Engineer: The target is a DUF1857 domain-containing protein from Aquaspirillaceae, and the binder is a 66-residue minibinder.

Target sequence: MYFEHVIQVNDLSKPLLAVIPRDTLWRGLLRRAERPQDFLPDLAQGEIIERGDGWFRRVVQMGTLQVHDRVTLHPGQRLQYDTAAGEGYPASRLTVSIEEPETDALFVRFVYQSELPEQTPADGEVDYIAYLKSAYQQMDIDALVMLRRMVEAGELE

Starting binder: MSSKERRALLLEAKKFLFPLFFPNPGGSPSEDEITKFLMENFNLTSPEAKEILDEAIEEFLRRRRR

Predicted complex (target, then binder):
């Protein structure tokens, strides 16, 4: 599976919308990786089990599902989540990048790469791949809404 | 399973079928993996889990298109 999308963070044409600085956006994206429970308190519990220079490894518990990954950091620029293949899961990667085509015109690009095969559903069958893409996009939208709320509450300083 | 129990399971299953692999959205399970998750977490047979999954997916996609 391959899927990417872009979310606008700052809309400079909207003067009543507070401008989020790049460093603040970075801290919010990093917090989402380090403390997923701050974004989804009822659904996820994350724990960092190992740290190194520019990376950490996580265990994330969601119900009975446990996910292990490695997060690689490029401070102020991007995060990369890697899950190795194994235990019935295909290998996968999410790359989250900050884009700034003009000063303070901030966007976040999400790139999903997975060994999960894409298939065209037969007539009358559900489109599982379309569901995954739509739900990933909605999750990322909701995360950036929460990030802005955290900024407004002074929680990312 | 009663109709009331089925509705309650559908509502709970929807929380987990919105990809709850945030904060690791790169962990994309196969449809078989999600079915197994539903069987284990909701004590369902394979046909029951598949039916709930299909209903939840269709409802989610319908709302996004409208």
């Amino acid at each position: 599976m391959y899927f990417e999308h872009v979310i606008q963070v700052n809309d400079l044409s909207k003067p009543l919308l507070a401008v989020i600085p790049r460093d603040t956006l970075w801290r919010g994206l990093l917090r989402r990786a380090e403390r997923p429970q701050d974004f989804l308190p009822d659904l996820a519990q994350g724990e960092i089990i190992e740290r190194g220079d520019g990376w950490f490894r996580r265990v994330v518990q969601m119900g009975t599902l446990q996910v292990h990954d490695r997060v690689t950091l490029h401070p102020g620029q991007r995060l990369q989540y890697d899950t190795a293949a194994g235990e019935g899961y295909p290998a996968s990667r999410l790359t989250v990048s900050i884009e700034e085509p003009e000063t303070d015109a901030l966007f976040v690009r999400f790139v999903y790469q997975s060994e999960l095969p894409e298939q065209t559903p037969a007539d009358g069958e559900v489109d599982y791949i379309a569901y995954l893409k739509s739900a990933y996009q909605q999750m990322d939208i909701d995360a950036l809404v929460m990030l802005r709320r955290m900024v407004e509450a002074g929680e990312l300083e | 399973m009663s109709s009331k129990e089925r509705r309650a399971l559908l509502l709970e299953a929807k929380k987990f079928l919105f990809p709850l692999f945030f904060p690791n959205p790169g962990g994309s399970p196969s449809e078989d993996e999600i079915t197994k998750f539903l069987m284990e977490n909701f004590n369902l047979t394979s046909p029951e889990a598949k039916e709930i999954l299909d209903e939840a997916i269709e409802e989610f996609l319908r709302r996004r298109r409208r």

What is the site like?

Analyst: It combines helices, strands and loops of the target, mixing aromatic and aliphatic side chains with polar ones. Every structure and binding outcome here is a prediction, with nothing measured.

Engineer: The starting binder is our first reference. How does it fare with Ser28Ala and Ser30Thr in a loop, plus Asp54Asn in helix 3?

Analyst: The original residues have no dependable contacts, since the starting binder cannot be placed reliably. The variant comes out ahead in the prediction and becomes the reference. Ala28 meets target Leu132, Thr30 lies against target Pro90 and forms a backbone hydrogen bond with Gly88, and Asn54 touches target Val126. Extra nonpolar surface and one less charge may help, but their effects are inseparable.

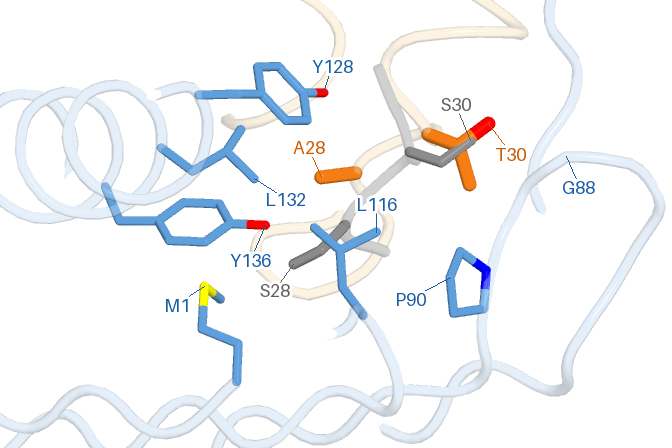
Ser28Ala and Ser30Thr near target Gly88, Pro90 and Leu132, with old side chains gray, new ones orange and target residues blue. Only one of the repeated predictions is pictured each time, with dashes for its possible hydrogen bonds; the text goes by what most predictions agree on, which may be fewer bonds.

Engineer: What about Pro19Asn and Phe21Leu in helix 1?

Analyst: Pro19 rests against target Leu43 and Met62, and Phe21 against target Tyr131. Predicted affinity increases, so both replacements carry forward. Asn19 adds target Leu40, while Leu21 sits among target Leu132, Tyr136 and Met139. Leucine may fit that hydrophobic patch better than a rigid ring, though losing the proline could also contribute.

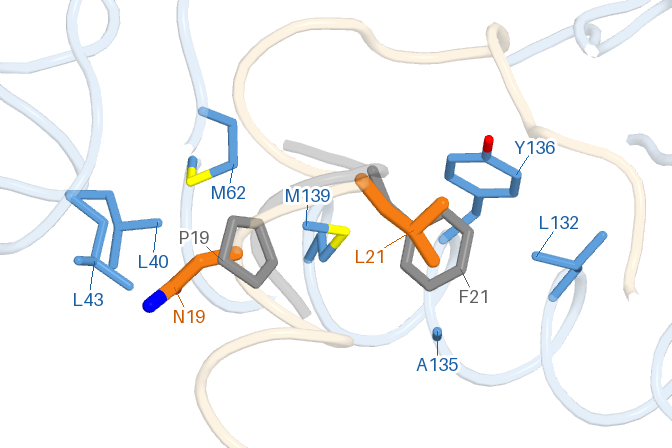
Pro19Asn and Phe21Leu with target Leu40, Leu43, Met62, Leu132, Tyr136 and Met139.

Engineer: And Leu17Lys, Leu21Met and Glu31Asp together?

Analyst: Leu17 grazes target Tyr131, Leu21 occupies that patch, and Glu31 in helix 2 leans on target Tyr128. This is a far poorer predicted binder, with no reliable placement. A charge at binder position 17 may be costly, but any of the three could be responsible.

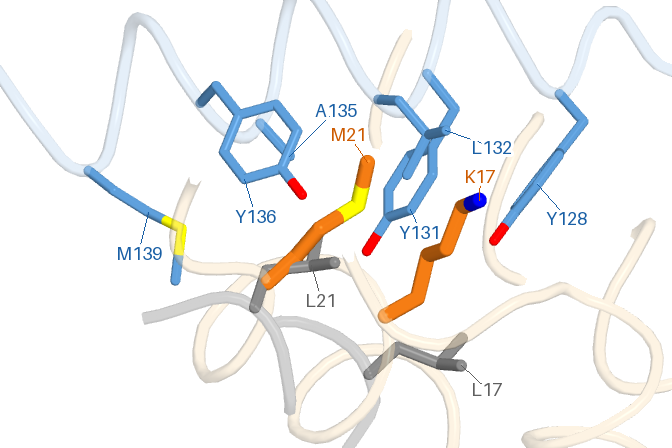
Leu17Lys and Leu21Met, overlaid on the earlier pose, near target Tyr131, Leu132, Tyr136 and Met139.

Engineer: How do Ile57Phe and Phe60Tyr in helix 3 compare?

Analyst: Ile57 contacts target Val126 and Tyr131, while Phe60 covers target Tyr131, Ser134 and Ala135. The pair falls far behind in the prediction, and its position on the target becomes uncertain. Both side chains grow, so crowding around target Tyr131 is plausible.

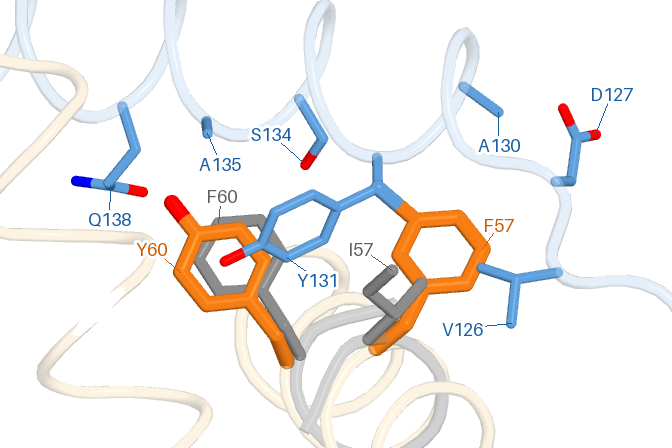
Ile57Phe and Phe60Tyr beside target Val126, Tyr131, Ser134 and Ala135.

Engineer: What does Leu17Met do alone?

Analyst: Leu17 makes only glancing contact with target Tyr131. Predicted affinity increases greatly, making this the reference. Met17 settles against the ring, probably because its longer, flexible, nonpolar chain reaches where branched leucine cannot. Binder Phe22 and Pro23 also gain target Leu43, and Pro29 gains target Met62.

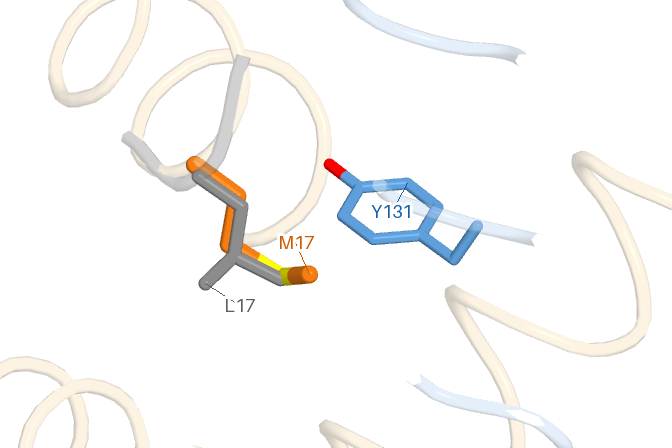
Leu17Met next to target Tyr131.

Engineer: Take Leu21Tyr, Phe22Glu and Gly26Gln.

Analyst: Leu21 now touches target Tyr131, Leu132, Tyr136 and Met139. Phe22 nestles among target Phe39, Leu40, Leu43 and Met139, and the Gly26 backbone hydrogen-bonds to target Ser92. Predicted affinity decreases sharply, and no trustworthy arrangement emerges. Burying glutamate among hydrophobic residues is a likely penalty, although the bulkier tyrosine or the lost glycine flexibility could matter too.

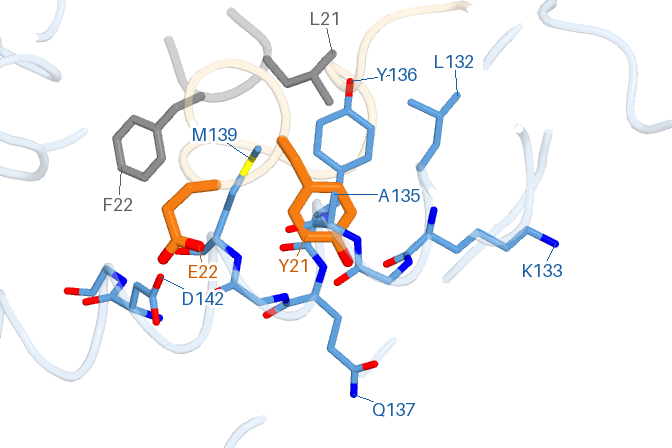
Leu21Tyr and Phe22Glu, overlaid on the earlier pose, near target Leu132, Tyr136 and Met139.

Engineer: What happens with Glu33Asp in helix 2?

Analyst: Glu33 lies against target Gly88. The variant is a poorer predicted binder. Asp33 keeps that contact, but binder Thr30 loses its backbone hydrogen bond to the same glycine, and Leu20 and Pro29 leave target Met62. The shorter side chain, less suited to helices, may unsettle the neighbouring binder loop.

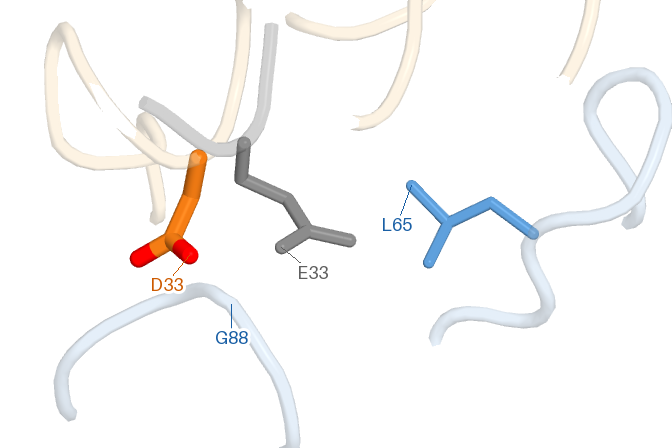
Glu33Asp with target Leu65 and Gly88.

Engineer: And the same replacement further along, Glu40Asp?

Analyst: Glu40 just brushes target Thr64. Predicted affinity is essentially unchanged, and the reference stays. Asp40 has no consistent target partner, suggesting the original contact contributes little.

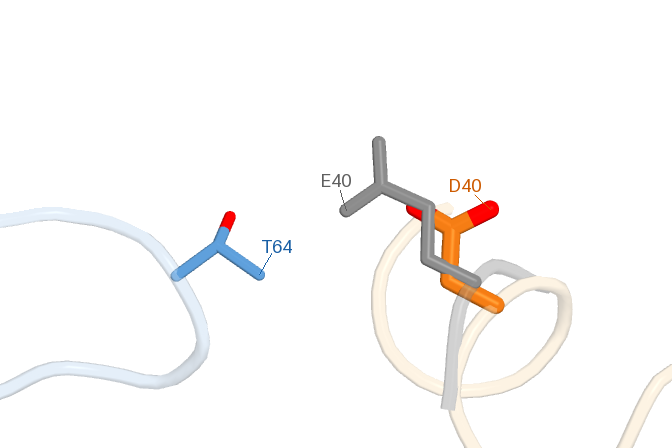
Glu40Asp near target Thr64.

Engineer: How about Leu21Lys, Phe37Leu and Ile57Glu?

Analyst: Leu21 fills its hydrophobic patch, Phe37 in helix 2 spans target Met62, Gly63 and Leu65, and Ile57 meets target Val126, Tyr128 and Tyr131. The combination comes out far behind in the prediction. Lys21 touches only target Ala135 and Tyr136, Leu37 retains only Leu65, and Glu57 keeps isoleucine's partners. Charges on nonpolar surfaces and a lost ring could each hurt, since touching a surface need not mean suiting it.

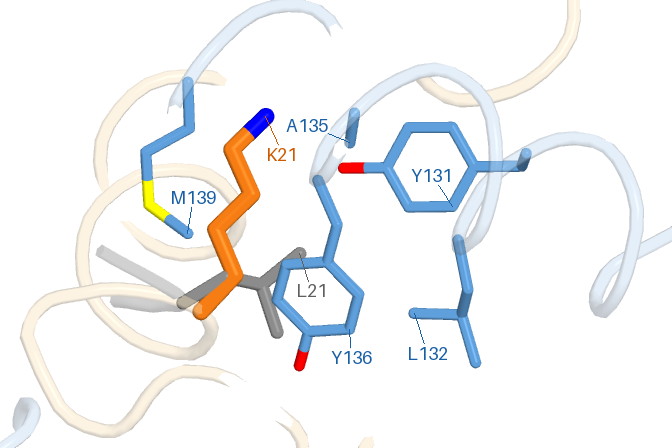
Leu21Lys among target Tyr131, Leu132, Ala135, Tyr136 and Met139.

Engineer: What comes of Phe18Thr, Glu40Val and Ile57Ala?

Analyst: Phe18 lies over target Gln138 and Met139, Glu40 skims target Thr64, and Ile57 has those same partners. Predicted affinity decreases. Thr18 loses target Gln138, Ala57 loses target Tyr128, and Val40 remains marginal. The smaller side chains at binder positions 18 and 57 probably bury less surface, though neither is isolated.

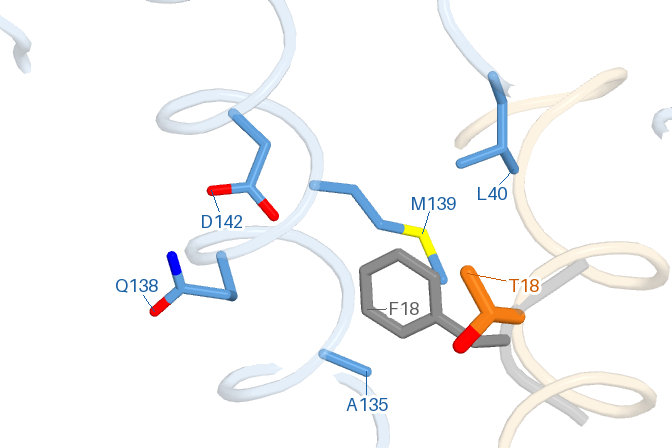
Phe18Thr near target Gln138 and Met139.

Engineer: And Leu61Met in helix 3?

Analyst: Leu61 contacts target Ala130 and Tyr131. The two designs come out about level in the prediction, so leucine stays. Met61 additionally reaches target Ser134, while binder Ile57 loses target Tyr128. Either nonpolar side chain seems adequate here.

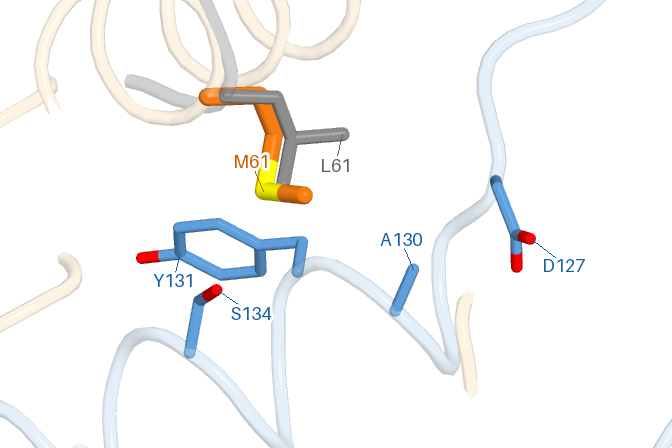
Leu61Met beside target Ala130, Tyr131 and Ser134.

Engineer: Consider Phe22Trp, Pro23Val and Pro29Ile.

Analyst: Phe22 sits in its hydrophobic cluster. Pro23 touches target Leu43 and Val60, with a backbone hydrogen bond to Arg58, while Pro29 touches target Met62 and bonds through its backbone to Tyr128. This is an equally good predicted binder, or nearly so, and is not adopted. Trp22 loses only target Leu43, Val23 contacts target Val60 and Met62, and Ile29 keeps just the hydrogen bond. Staying hydrophobic may make the set tolerable, though gains and losses could be cancelling.

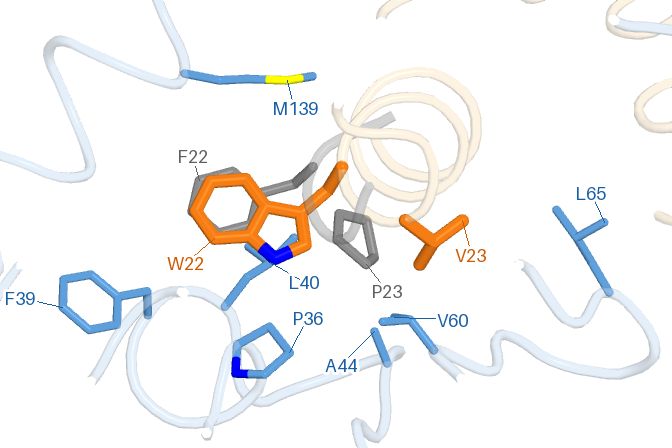
Phe22Trp and Pro23Val with target Phe39, Leu40, Val60 and Met139.

Engineer: What does Glu40His change?

Analyst: Glu40 has only its faint contact with target Thr64. Predicted affinity holds about steady, and the reference stands. His40 finds no lasting partner. The salt bridge from binder Lys15 to target Asp42 disappears, so it seems dispensable.

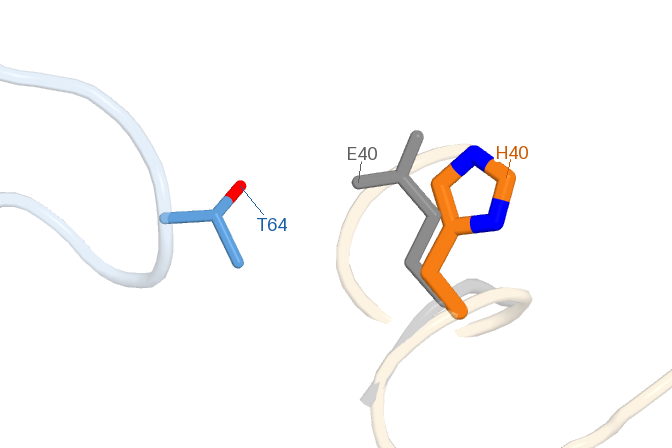
Glu40His near target Thr64.

Engineer: And Pro29Asn by itself?

Analyst: Pro29 has its contact with target Met62 and its backbone bond to Tyr128. The result is a much poorer predicted binder. Asn29 keeps only the bond, while binder Phe22 and Pro23 lose target Leu43. Ile29 also lacks the Met62 contact, so that loss alone is an unconvincing explanation. The loop may need a nonpolar residue here to hold its shape.

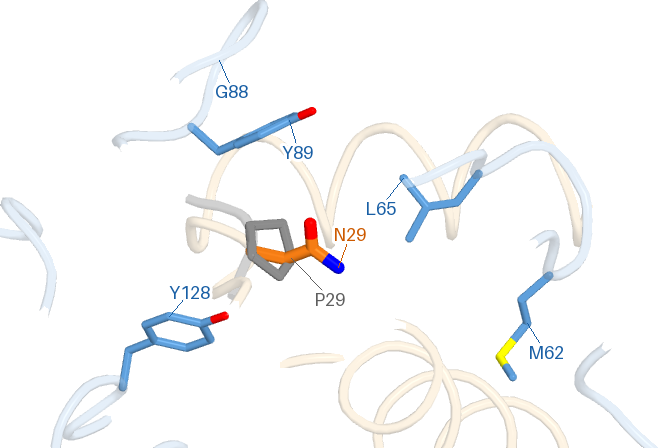
Pro29Asn with target Met62 and Tyr128.

Engineer: How does Glu40Arg fare?

Analyst: It replaces the same light touch on target Thr64. The design lands far behind in the prediction. Arg40 makes no persistent target contact, and binder Pro29 and Phe37 both lose target Met62. A long, positive side chain may disturb the binder where aspartate and histidine do not, but the contacts leave so large a drop unexplained.

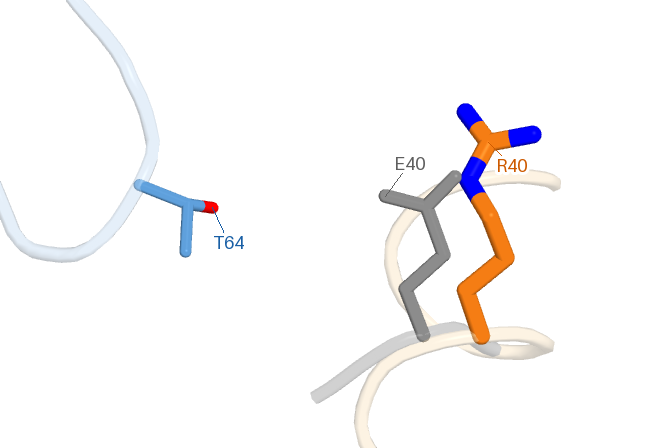
Glu40Arg near target Thr64.

Engineer: What about Phe18Gln, Ile57Leu and Arg64Tyr?

Analyst: Phe18 covers target Gln138 and Met139, Ile57 meets target Val126, Tyr128 and Tyr131, and Arg64 in helix 3 hydrogen-bonds to target Gln137 and Gln138. Predicted affinity decreases steeply. Gln18 merely grazes target Leu43, Leu57 keeps isoleucine's partners, and Tyr64 touches target Gln138 without those bonds. The lost ring and hydrogen bonds are the likeliest causes.

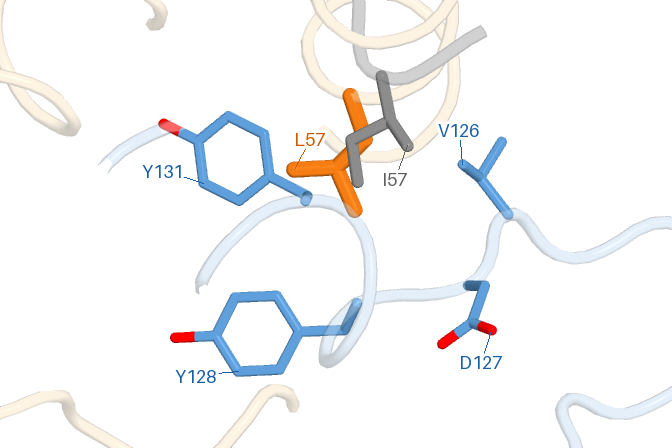
Ile57Leu among target Val126, Tyr128 and Tyr131.

Engineer: And Pro23Ala, Gly27Leu and Arg65Gly?

Analyst: Pro23 contacts target Leu43, Val60 and Arg58. Gly27 in the loop only skims target Met62, Tyr89, Ser92 and Tyr136, and Arg65 has no regular partner. The variant is a better predicted binder and becomes the reference. Ala23 keeps target Leu43 and the backbone bond to Arg58, while Gly65 stays clear of the target. Leu27 lies against target Val67 and Tyr89, with a backbone hydrogen bond to Tyr136. Filling the space left by glycine is a plausible benefit, though the credit cannot be divided.

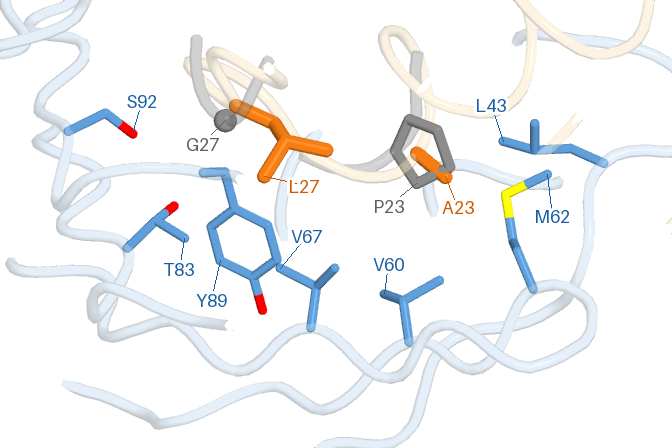
Pro23Ala and Gly27Leu with target Leu43, Val60, Val67 and Tyr89.

Engineer: Which design is best overall?

Analyst: This latest one, a far better predicted binder than the start, with a confidently modelled interface. It carries Leu17Met, Pro19Asn, Phe21Leu, Pro23Ala, Gly27Leu, Ser28Ala, Ser30Thr, Asp54Asn and Arg65Gly.

Final binder: MSSKERRALLLEAKKFMFNLLFANPGLAPTEDEITKFLMENFNLTSPEAKEILNEAIEEFLRRRGR

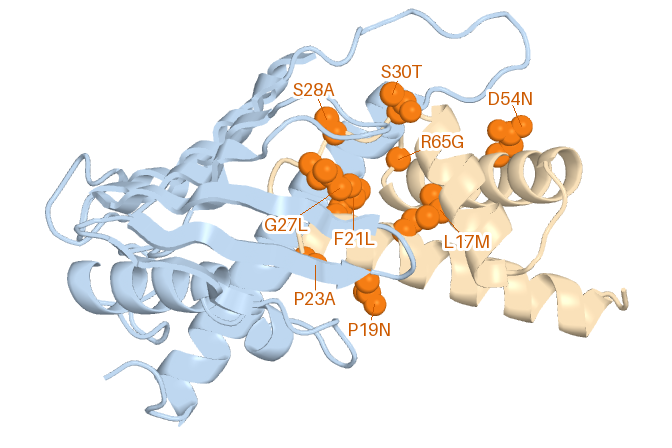
The final complex, with the target pale blue, the binder pale orange and side chains that differ from the start as orange spheres.

Engineer: So what does this target want from a binder?

Analyst: The predictions favor a hydrophobic face on binder helix 1. Met17 against target Tyr131 is the clearest single gain. Phe18 covers target Gln138 and Met139, Leu21 fits beside target Leu132 and Met139, and a large aromatic at binder position 22 sits among target Phe39, Leu40 and Leu43.

In the binder loop, they favor leucine at position 27, a nonpolar residue at 29, and backbone hydrogen bonds to target Gly88, Ser92, Tyr128 and Tyr136. Helix 2 supplies Glu33 beside target Gly88 and Phe37 over target Met62 and Leu65. On helix 3, Ile57, Phe60 and leucine or methionine at 61 surround target Tyr131, while Arg64 bonds to target Gln137 and Gln138.

The predictions argue directly against Pro29Asn, Glu33Asp and Glu40Arg. Less certainly, because these replacements come in groups, they disfavor charges at binder positions 17, 21, 22 and 57, smaller polar residues at 18, and extra bulk at 57 and 60.